The target is a class E sortase from an Acidimicrobiia bacterium, possibly a single domain of it.

Target sequence: MPDVVELPEPAPTPADPEAPEPVVELGSIAIPAIGIERTLFEGIRIPTYDLGPGHWPGTAMPGRIGNMVIGGHRTSRNADFYALDQLRPGDEMLVTDAKGRTFRYVVERSEITDPLAALRIVNQTPDKTATLFACHPPGEITQRIVVHLALMP

Starting minibinder: SREELRRQIAEEIRERRRSAREKLSKKEREVFNRNVDELFERYESRPDAGSEAAMREFIEKLRRLHLLFSRI

Folding the sequences together gives this model.
């Protein structure tokens, strides 16, 4: 058996997703196929999403083992993830951390799912993956679009 | 304690449903409430239902469900 790899653990979900939280910049996120270039923040509360895409605290950091989970507004405010449904397998996401290191993730698949089924988006894996999510369809909240990516060398 | 967690579960469900009444349309609220009911049924069907671990997990999942029903 290979050595056991300790997986990251998502931080507990806040009781009030609209309550303020500290503004913490992690780096930047770019998705050329849909024209995204944004500051990446730490946090999953609405005020954070109002500033830009937010990394789910406790999920994998860029380039690390686990599943890096990032959300963004579909239609509100800057609508950073408006075009998330246009991503196709092979499209790339570039995440640059605070030290200037850039990590390349490639889209593997997308799915449209109900929020109850989407509870699993924060599940961590022993691989190096990422998951993006937003509301679906645009202007509605009853479903989620979820994009699954894998880190590329 | 388990008794405190049982009370907290009831409060969490009430609070999430109250928020849904205030912020969601009737159709959206009905979908949310059905998802809450199904989540609770899954919790109740666990062999360890009523344990502190199962109750904390339910609360976390309920909060996550609420977040995932937010306008993102």
């Amino acid at each position: 058996m290979p050595d056991v790899v300790e997986l990251p653990e998502p931080a507990p979900t806040p009781a009030d997703p609209e309550a303020p939280e500290p503004v913490v910049e992690l780096g930047s996120i770019a998705i050329p196929a849909i024209g995204i270039e944004r500051t990446l923040f730490e946090g999953i509360r609405i005020p954070t999403y109002d500033l830009g895409p937010g990394h789910w605290p406790g999920t994998a950091m860029p380039g690390r083992i686990g599943n890096m989970v990032i959300g963004g507004h579909r239609t509100s405010r800057n609508a950073d993830f408006y075009a998330l449904d246009q991503l196709r397998p092979g499209d790339e996401m570039l995440v640059t951390d605070a030290k200037g290191r850039t990590f390349r993730y490639v889209v593997e698949r997308s799915e449209i799912t109900d929020p109850l089924a989407a509870l699993r988006i924060v599940n961590q894996t022993p691989d190096k993956t990422a998951t993006l999510f937003a509301c679906h369809p645009p202007g509605e909240i009853t479903q989620r679009i979820v994009v699954h990516l894998a880190l590329m060398p | 304690s388990r008794e405190e967690l049982r009370r907290q579960i009831a409060e969490e469900i009430r609070e999430r449903r109250r928020s849904a009444r205030e912020k969601l349309s009737k159709k959206e609220r009905e979908v949310f409430n059905r998802n809450v009911d199904e989540l609770f049924e899954r919790y109740e069907s666990r062999p360890d239902a009523g344990s502190e671990a199962a109750m904390r997990e339910f609360i976390e999942k309920l909060r996550r469900l609420h977040l995932l029903f937010s306008r993102i």

All structures and binding outcomes described here were computed, and none was measured.

## Design 1: L24F+N35H

L24F+N35H left predicted binding about unchanged. In a binder loop, Leu24 had only grazed the target's Ile141, whereas the larger Phe24 rested against it. On the binder's second helix, His35 kept the contact Asn35 had made with target Leu116 and also reached Asp114. The added contact brought no clear benefit, and the starting design remained the parent.

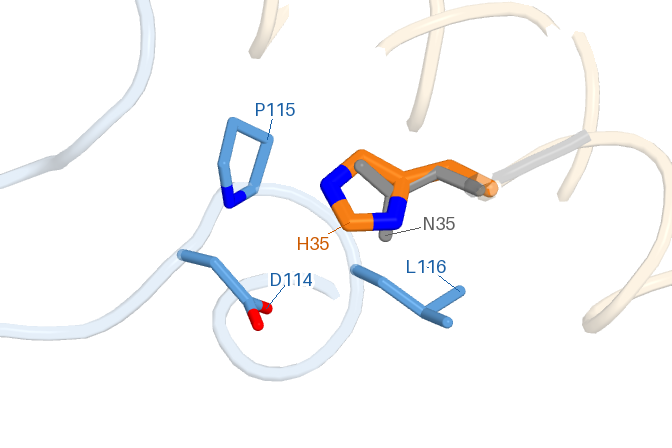
N35H near target Asp114, Pro115 and Leu116, with the old side chain gray, the new one orange and target residues blue. Only one of the repeated predictions is pictured each time, with dashes for its possible hydrogen bonds; the description keeps to bonds found in a majority of the models.

## Design 2: V31K

With V31K, predicted binding improved. Val31, on the binder's second helix, had made no lasting contact with the target. The longer, positively charged lysine formed a salt bridge with target Asp114, lay against Thr142 and hydrogen-bonded to its backbone. Reaching these polar partners probably outweighed the lost contact between binder Leu67 and target Pro17. This design became the parent.

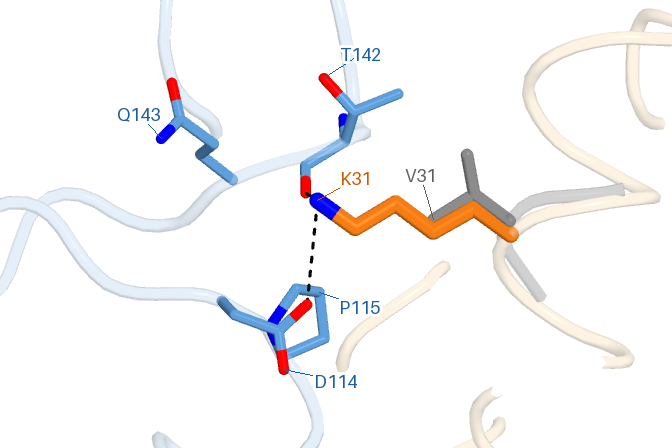
V31K with target Asp114, Pro115, Thr142 and Gln143.

## Design 3: R16Y

R16Y scored above the parent and was carried forward. On the binder's first helix, Arg16 had both touched target Ala15 and hydrogen-bonded to its backbone; Tyr16 kept only the hydrogen bond. Binder Leu67 regained target Pro17, while binder Lys31 lost its bond to target Thr142. The less flexible tyrosine may have suited this proline-rich target loop, but the contacts did not clearly explain the gain.

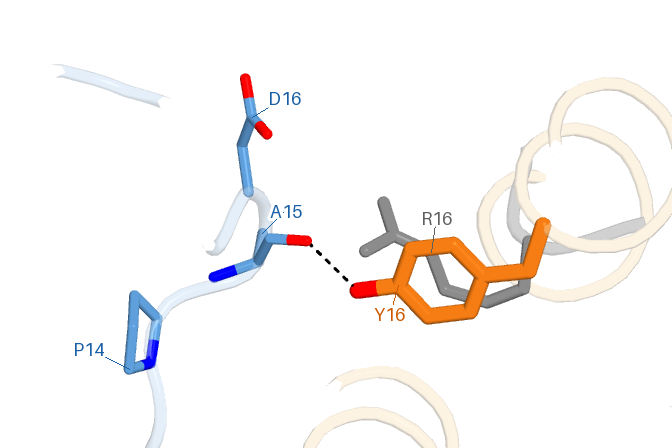
R16Y beside target Pro14, Ala15 and Asp16.

## Design 4: S70T

The predicted effect of S70T was neutral, so the parent stayed. In the binder's C-terminal tail, both residues hydrogen-bonded to target Arg144 through their backbone, which needs no particular side chain. Binder Leu68 gained contact with target Pro115 and Arg144, while binder Ile72 lost a backbone bond to target Cys135.

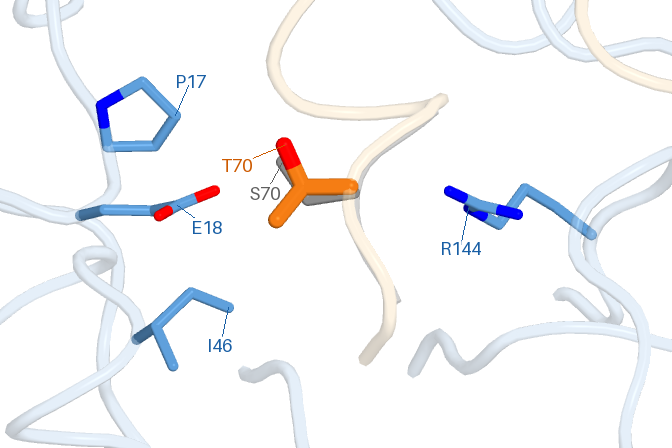
S70T among target Pro17, Glu18, Ile46 and Arg144.

## Design 5: K23Y

K23Y scored level with the parent and was not kept. Lys23, on the binder's first helix, had formed a salt bridge with target Glu18, and the uncharged tyrosine found no steady partner. In this parent, the salt bridge appeared dispensable.

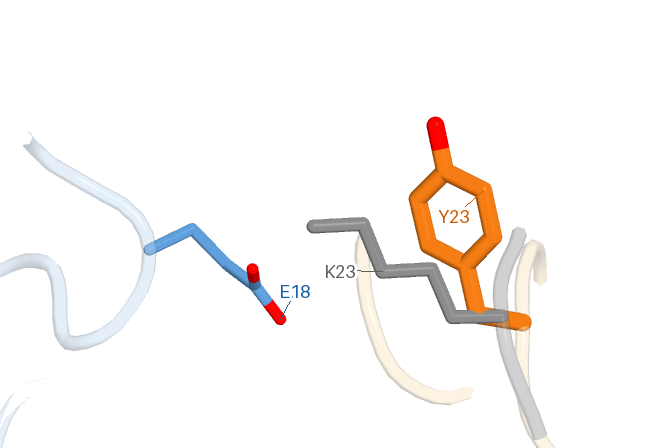
K23Y and target Glu18.

## Design 6: E15R+L24K

E15R+L24K sharply reduced predicted binding and was discarded. On the binder's first helix, Arg15 touched target Ala15, where Glu15 had had no partner. Lys24, however, gave up the hydrophobic contact with target Ile141 that Leu24 made in this parent. Binder Lys23 left target Glu18 for Ile141, and binder Tyr16 and Arg71 lost hydrogen bonds to target Ala15 and His73, respectively. This design alone could not show which swap was responsible.

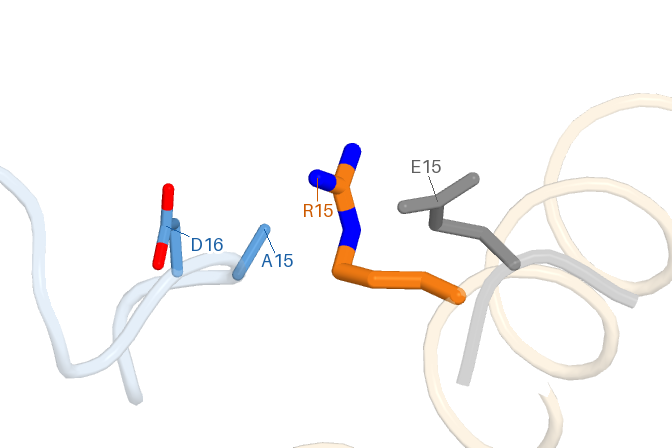
E15R near target Ala15 and Asp16.

## Design 7: E60L

E60L was inferior by the score, and the parent stood. Glu60, on the binder's third helix, had lain against target Pro12 and Thr13, hydrogen-bonding to both the side chain and backbone of the threonine. Leucine kept only the Pro12 contact. Its hydrocarbon side chain cannot form hydrogen bonds, which probably accounted for the decline.

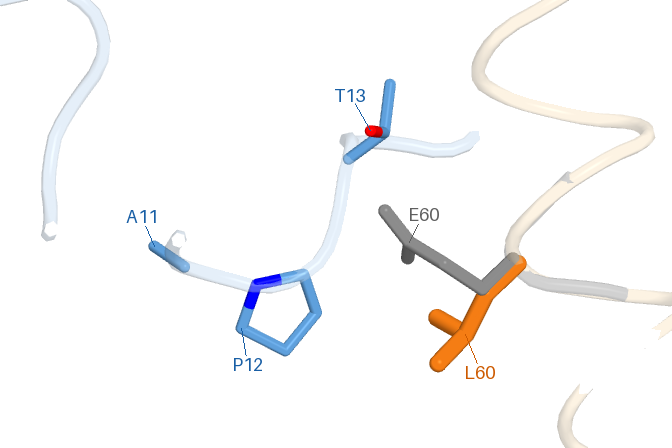
E60L beside target Ala11, Pro12 and Thr13.

## Design 8: L24K

On its own, L24K was computed to be strongly unfavorable and was dropped. Binder Leu24 had rested on target Ile141, but the lysine variant could not be placed reliably on the target, so its contacts were unknown. A charged group plausibly fitted this hydrophobic spot poorly, and this swap could have been enough to explain Design 6.

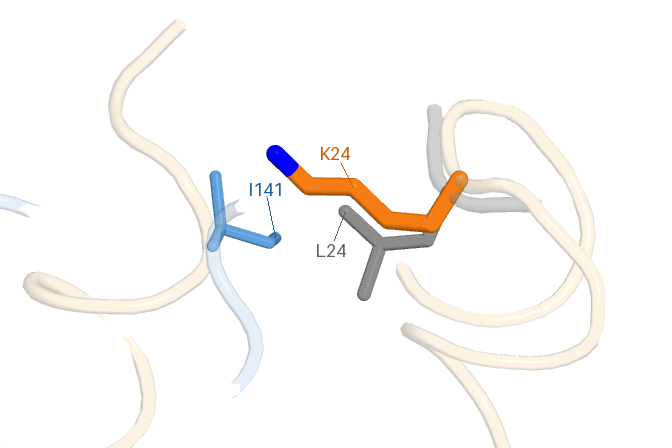
L24K near target Ile141, with the variant laid onto the parent's pose.

## Design 9: E15R+N35Q

Predicted binding improved with E15R+N35Q, which became the parent. Neither glutamate nor arginine at binder position 15 held a steady target contact. Gln35 touched target Leu116 and hydrogen-bonded to its backbone, as Asn35 had in the previous parent.

The differences lay elsewhere. Binder Lys31 settled against target Asp114 and recovered its bond to Thr142, binder Leu68 reached target Pro115, and binder Arg71 lost its bond to target His73. Closer seating around Asp114 and Pro115 may have helped, but neither swap could be credited alone.

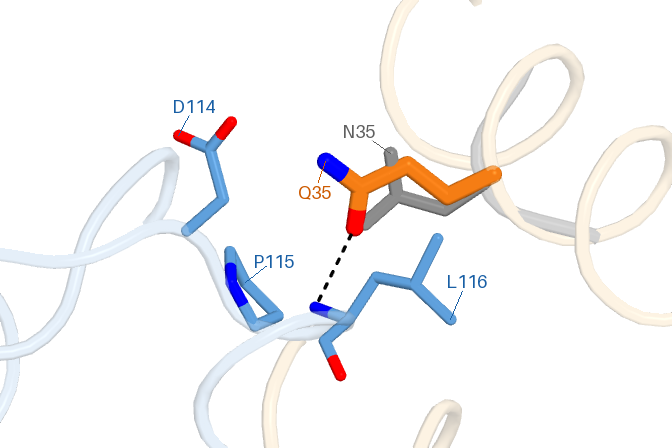
N35Q with target Asp114, Pro115 and Leu116.

## Design 10: S25T+S70T

S25T+S70T made no real difference to the score and was set aside. Binder loop position 25 stayed clear of the target with either residue. Thr70 kept the backbone bond to target Arg144 and added contact with Ile46. Binder Ile72 traded target Gly72 for His73, Phe133 and Cys135, a rearrangement with no evident benefit.

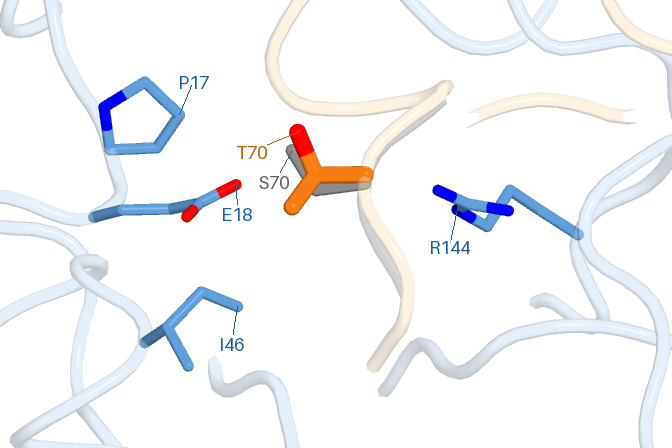
S70T with target Pro17, Glu18, Ile46 and Arg144.

## Design 11: S19E+S70T

For S19E+S70T, predicted binding was essentially unchanged, as was the choice of parent. Like the serine before it, Glu19 on the binder's first helix found no stable partner for its side chain on the target. Thr70 again touched target Ile46 while holding Arg144, and binder Ile72 shifted from target Gly72 to Phe133.

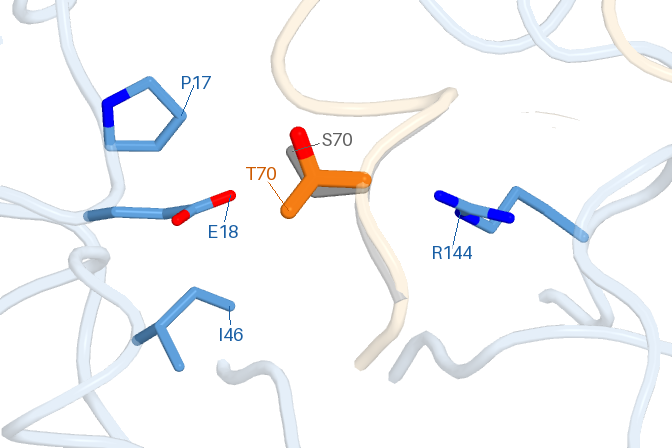
S70T shown against target Pro17, Glu18, Ile46 and Arg144.

## Design 12: N33H

N33H scored far below the parent and was rejected. Neither residue at this position on the binder's second helix had a steady target contact. Even so, binder Tyr16 lost its bond to target Ala15, which binder Arg15 now touched. Binder Lys31 and Leu67 also lost their packing against target Asp114 and Pro17, respectively. The bulkier ring may have disturbed the binder's own fold, though the contacts did not reveal a cause.

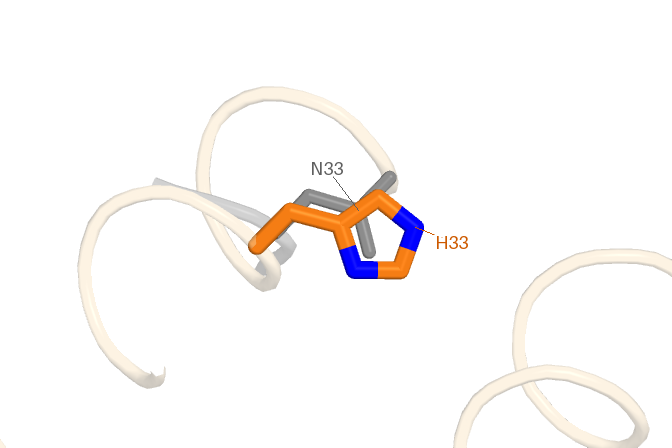
N33H, with no target residue close enough to be drawn.

## Design 13: L24K+S70T

The predicted effect of L24K+S70T was strongly negative, and the parent was retained. Binder Thr70 kept its bond to target Arg144 and touched Pro17 and Ile46, but binder Lys24 lost target Ile141. As in Design 6, binder Lys23 moved from target Glu18 to Ile141, and binder Tyr16 released target Ala15. Since each swap had been tested alone, the lysine was the likely cause.

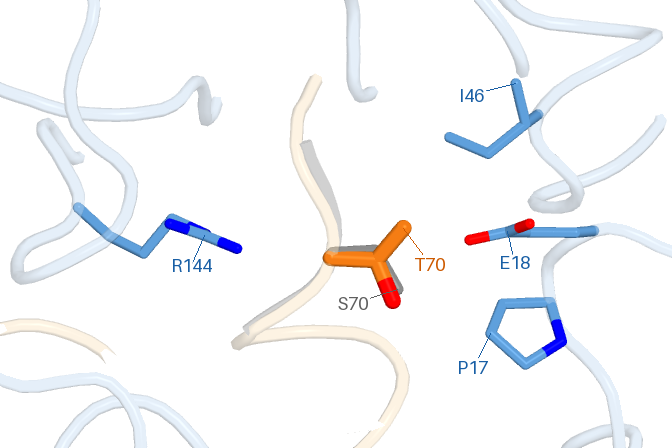
S70T near target Pro17, Glu18, Ile46 and Arg144.

## Design 14: K23Y

Applied to the current parent, K23Y greatly reduced predicted binding and was not adopted. It removed the binder lysine that paired with target Glu18, and no trustworthy model of the complex emerged. The same swap had been neutral before E15R+N35Q, so the value of this salt bridge seemed to depend on the rest of the binder, for reasons the contacts left open.

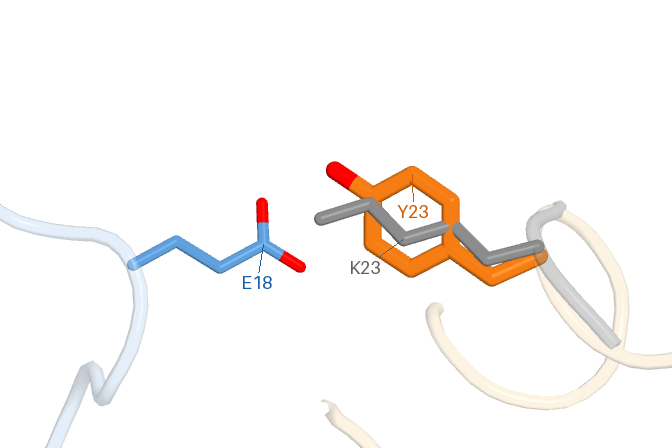
K23Y near target Glu18, with the variant laid onto the parent's pose.

## Design 15: S70T

Retested alone, S70T scored on a par with the parent, which stayed in place. The threonine's extra methyl group offered more surface, and the residue met target Pro17 and Ile46 while retaining the backbone bond to Arg144. Binder Ile72 exchanged target Gly72 for Phe133 and Cys135. More contact again did not mean stronger predicted binding.

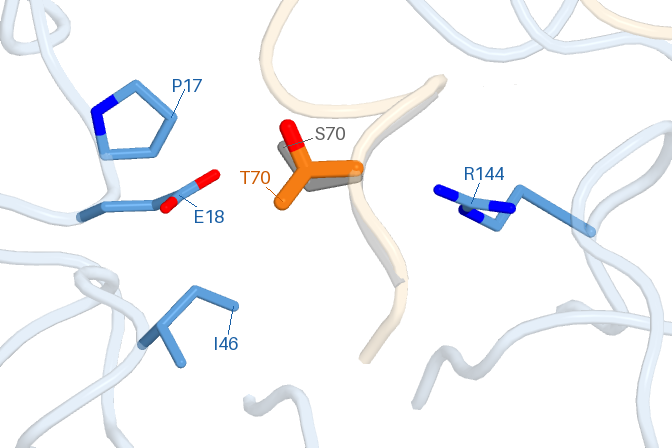
S70T surrounded by target Pro17, Glu18, Ile46 and Arg144.

## Design 16: F40Y

Predicted binding held steady with F40Y, and the swap was not kept. It added a hydroxyl to a ring on the binder's second helix that had no lasting target contact before or after, which probably explained the lack of effect.

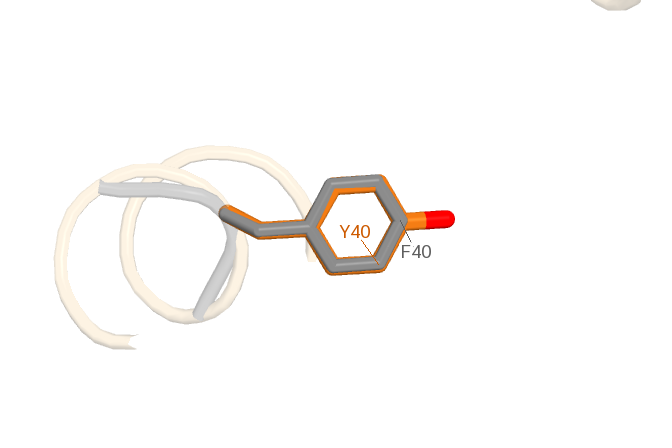
F40Y, with no target residue within drawing range.

## Design 17: S25T

S25T by itself was computed to be neutral, leaving the parent as it was. Although next to Leu24 in the binder's loop, neither serine nor threonine engaged the target, and the similar side chains appeared interchangeable.

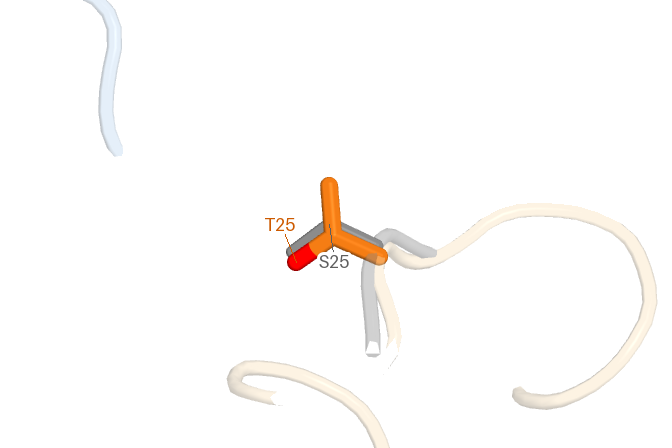
S25T, with no target residue near enough to show.

## Design 18: E44L+S70T

E44L+S70T scored about the same as the parent and was passed over. Position 44, on the binder's second helix, made no steady target contact as either a charged or a hydrophobic residue. Thr70 once more added target Ile46 to the Arg144 bond. Nearby, binder Leu68 gained target Arg144 and binder Leu67 lost target Thr13, with no net advantage.

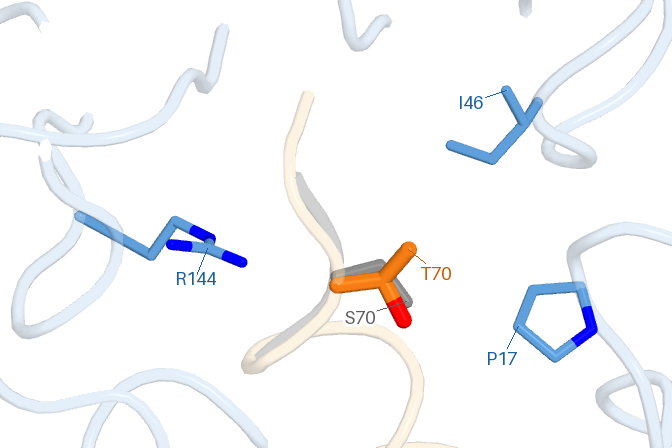
S70T beside target Pro17, Ile46 and Arg144.

## Design 19: R46Q+M55R

With R46Q+M55R, predicted binding was little changed, and neither swap was carried forward. Position 46 in a binder loop and position 55 on its third helix lacked steady target contacts before and after. Binder Leu24 slipped off target Ile141 without a clear penalty, suggesting that lysine's harm at position 24 involved more than losing that contact.

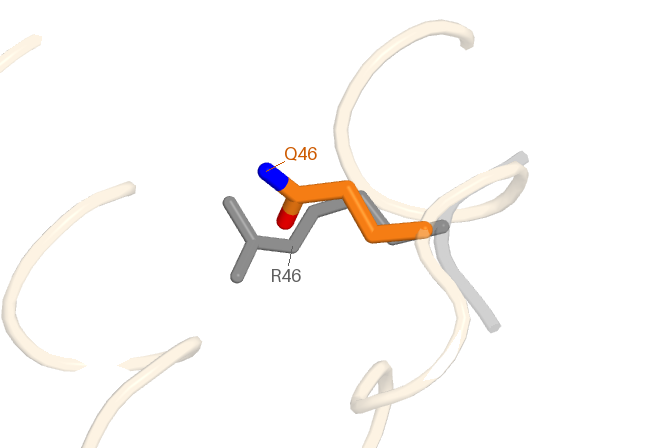
R46Q, with no target residue close enough to appear.

## What the predictions favor

The best overall was Design 9, carrying E15R+R16Y+V31K+N35Q. It scored far above the starting design, and its interface was predicted with confidence.

Final minibinder: SREELRRQIAEEIRRYRRSAREKLSKKEREKFNRQVDELFERYESRPDAGSEAAMREFIEKLRRLHLLFSRI

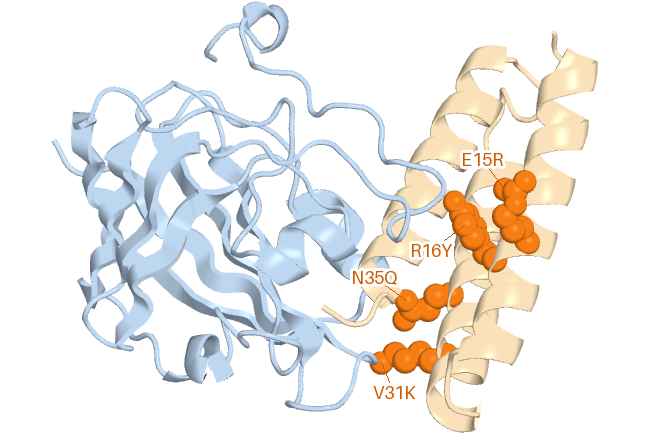
The whole final complex, with the target pale blue, the binder pale orange and side chains that differ from the start as orange spheres.

Much of the modelled interface came from the binder's third helix and tail. Leu67 met target Pro17, Ile44 and Trp56, while Leu68 met target Pro115, Ala118, Leu119 and Phe133. Binder Arg64 lay against target Trp56, Leu119 and Val122, and the binder's tail made backbone bonds to target Arg144 and Arg74. Binder Gln35, Glu38, Leu39 and Arg42 surrounded target Leu116. Apart from position 35, and position 70 where serine and threonine served equally, these sites were not varied, so their best side chains remained untested.

The predictions favored a long, positive side chain at binder position 31 for target Asp114 and Thr142, and a hydrogen-bonding one such as glutamate at 60 for target Thr13. They preferred tyrosine to arginine at 16, beside target Ala15, and favored Arg15 and Gln35 as a pair. They also supported a hydrophobic residue at 24, near target Ile141, and keeping Lys23 opposite target Glu18.

The swaps to avoid were L24K, E60L, N33H and, in the final background, K23Y. Changes at binder positions 19, 25, 40, 44, 46 and 55, none in steady contact with the target, brought no predicted gain, although position 33 showed that even such a site could matter greatly.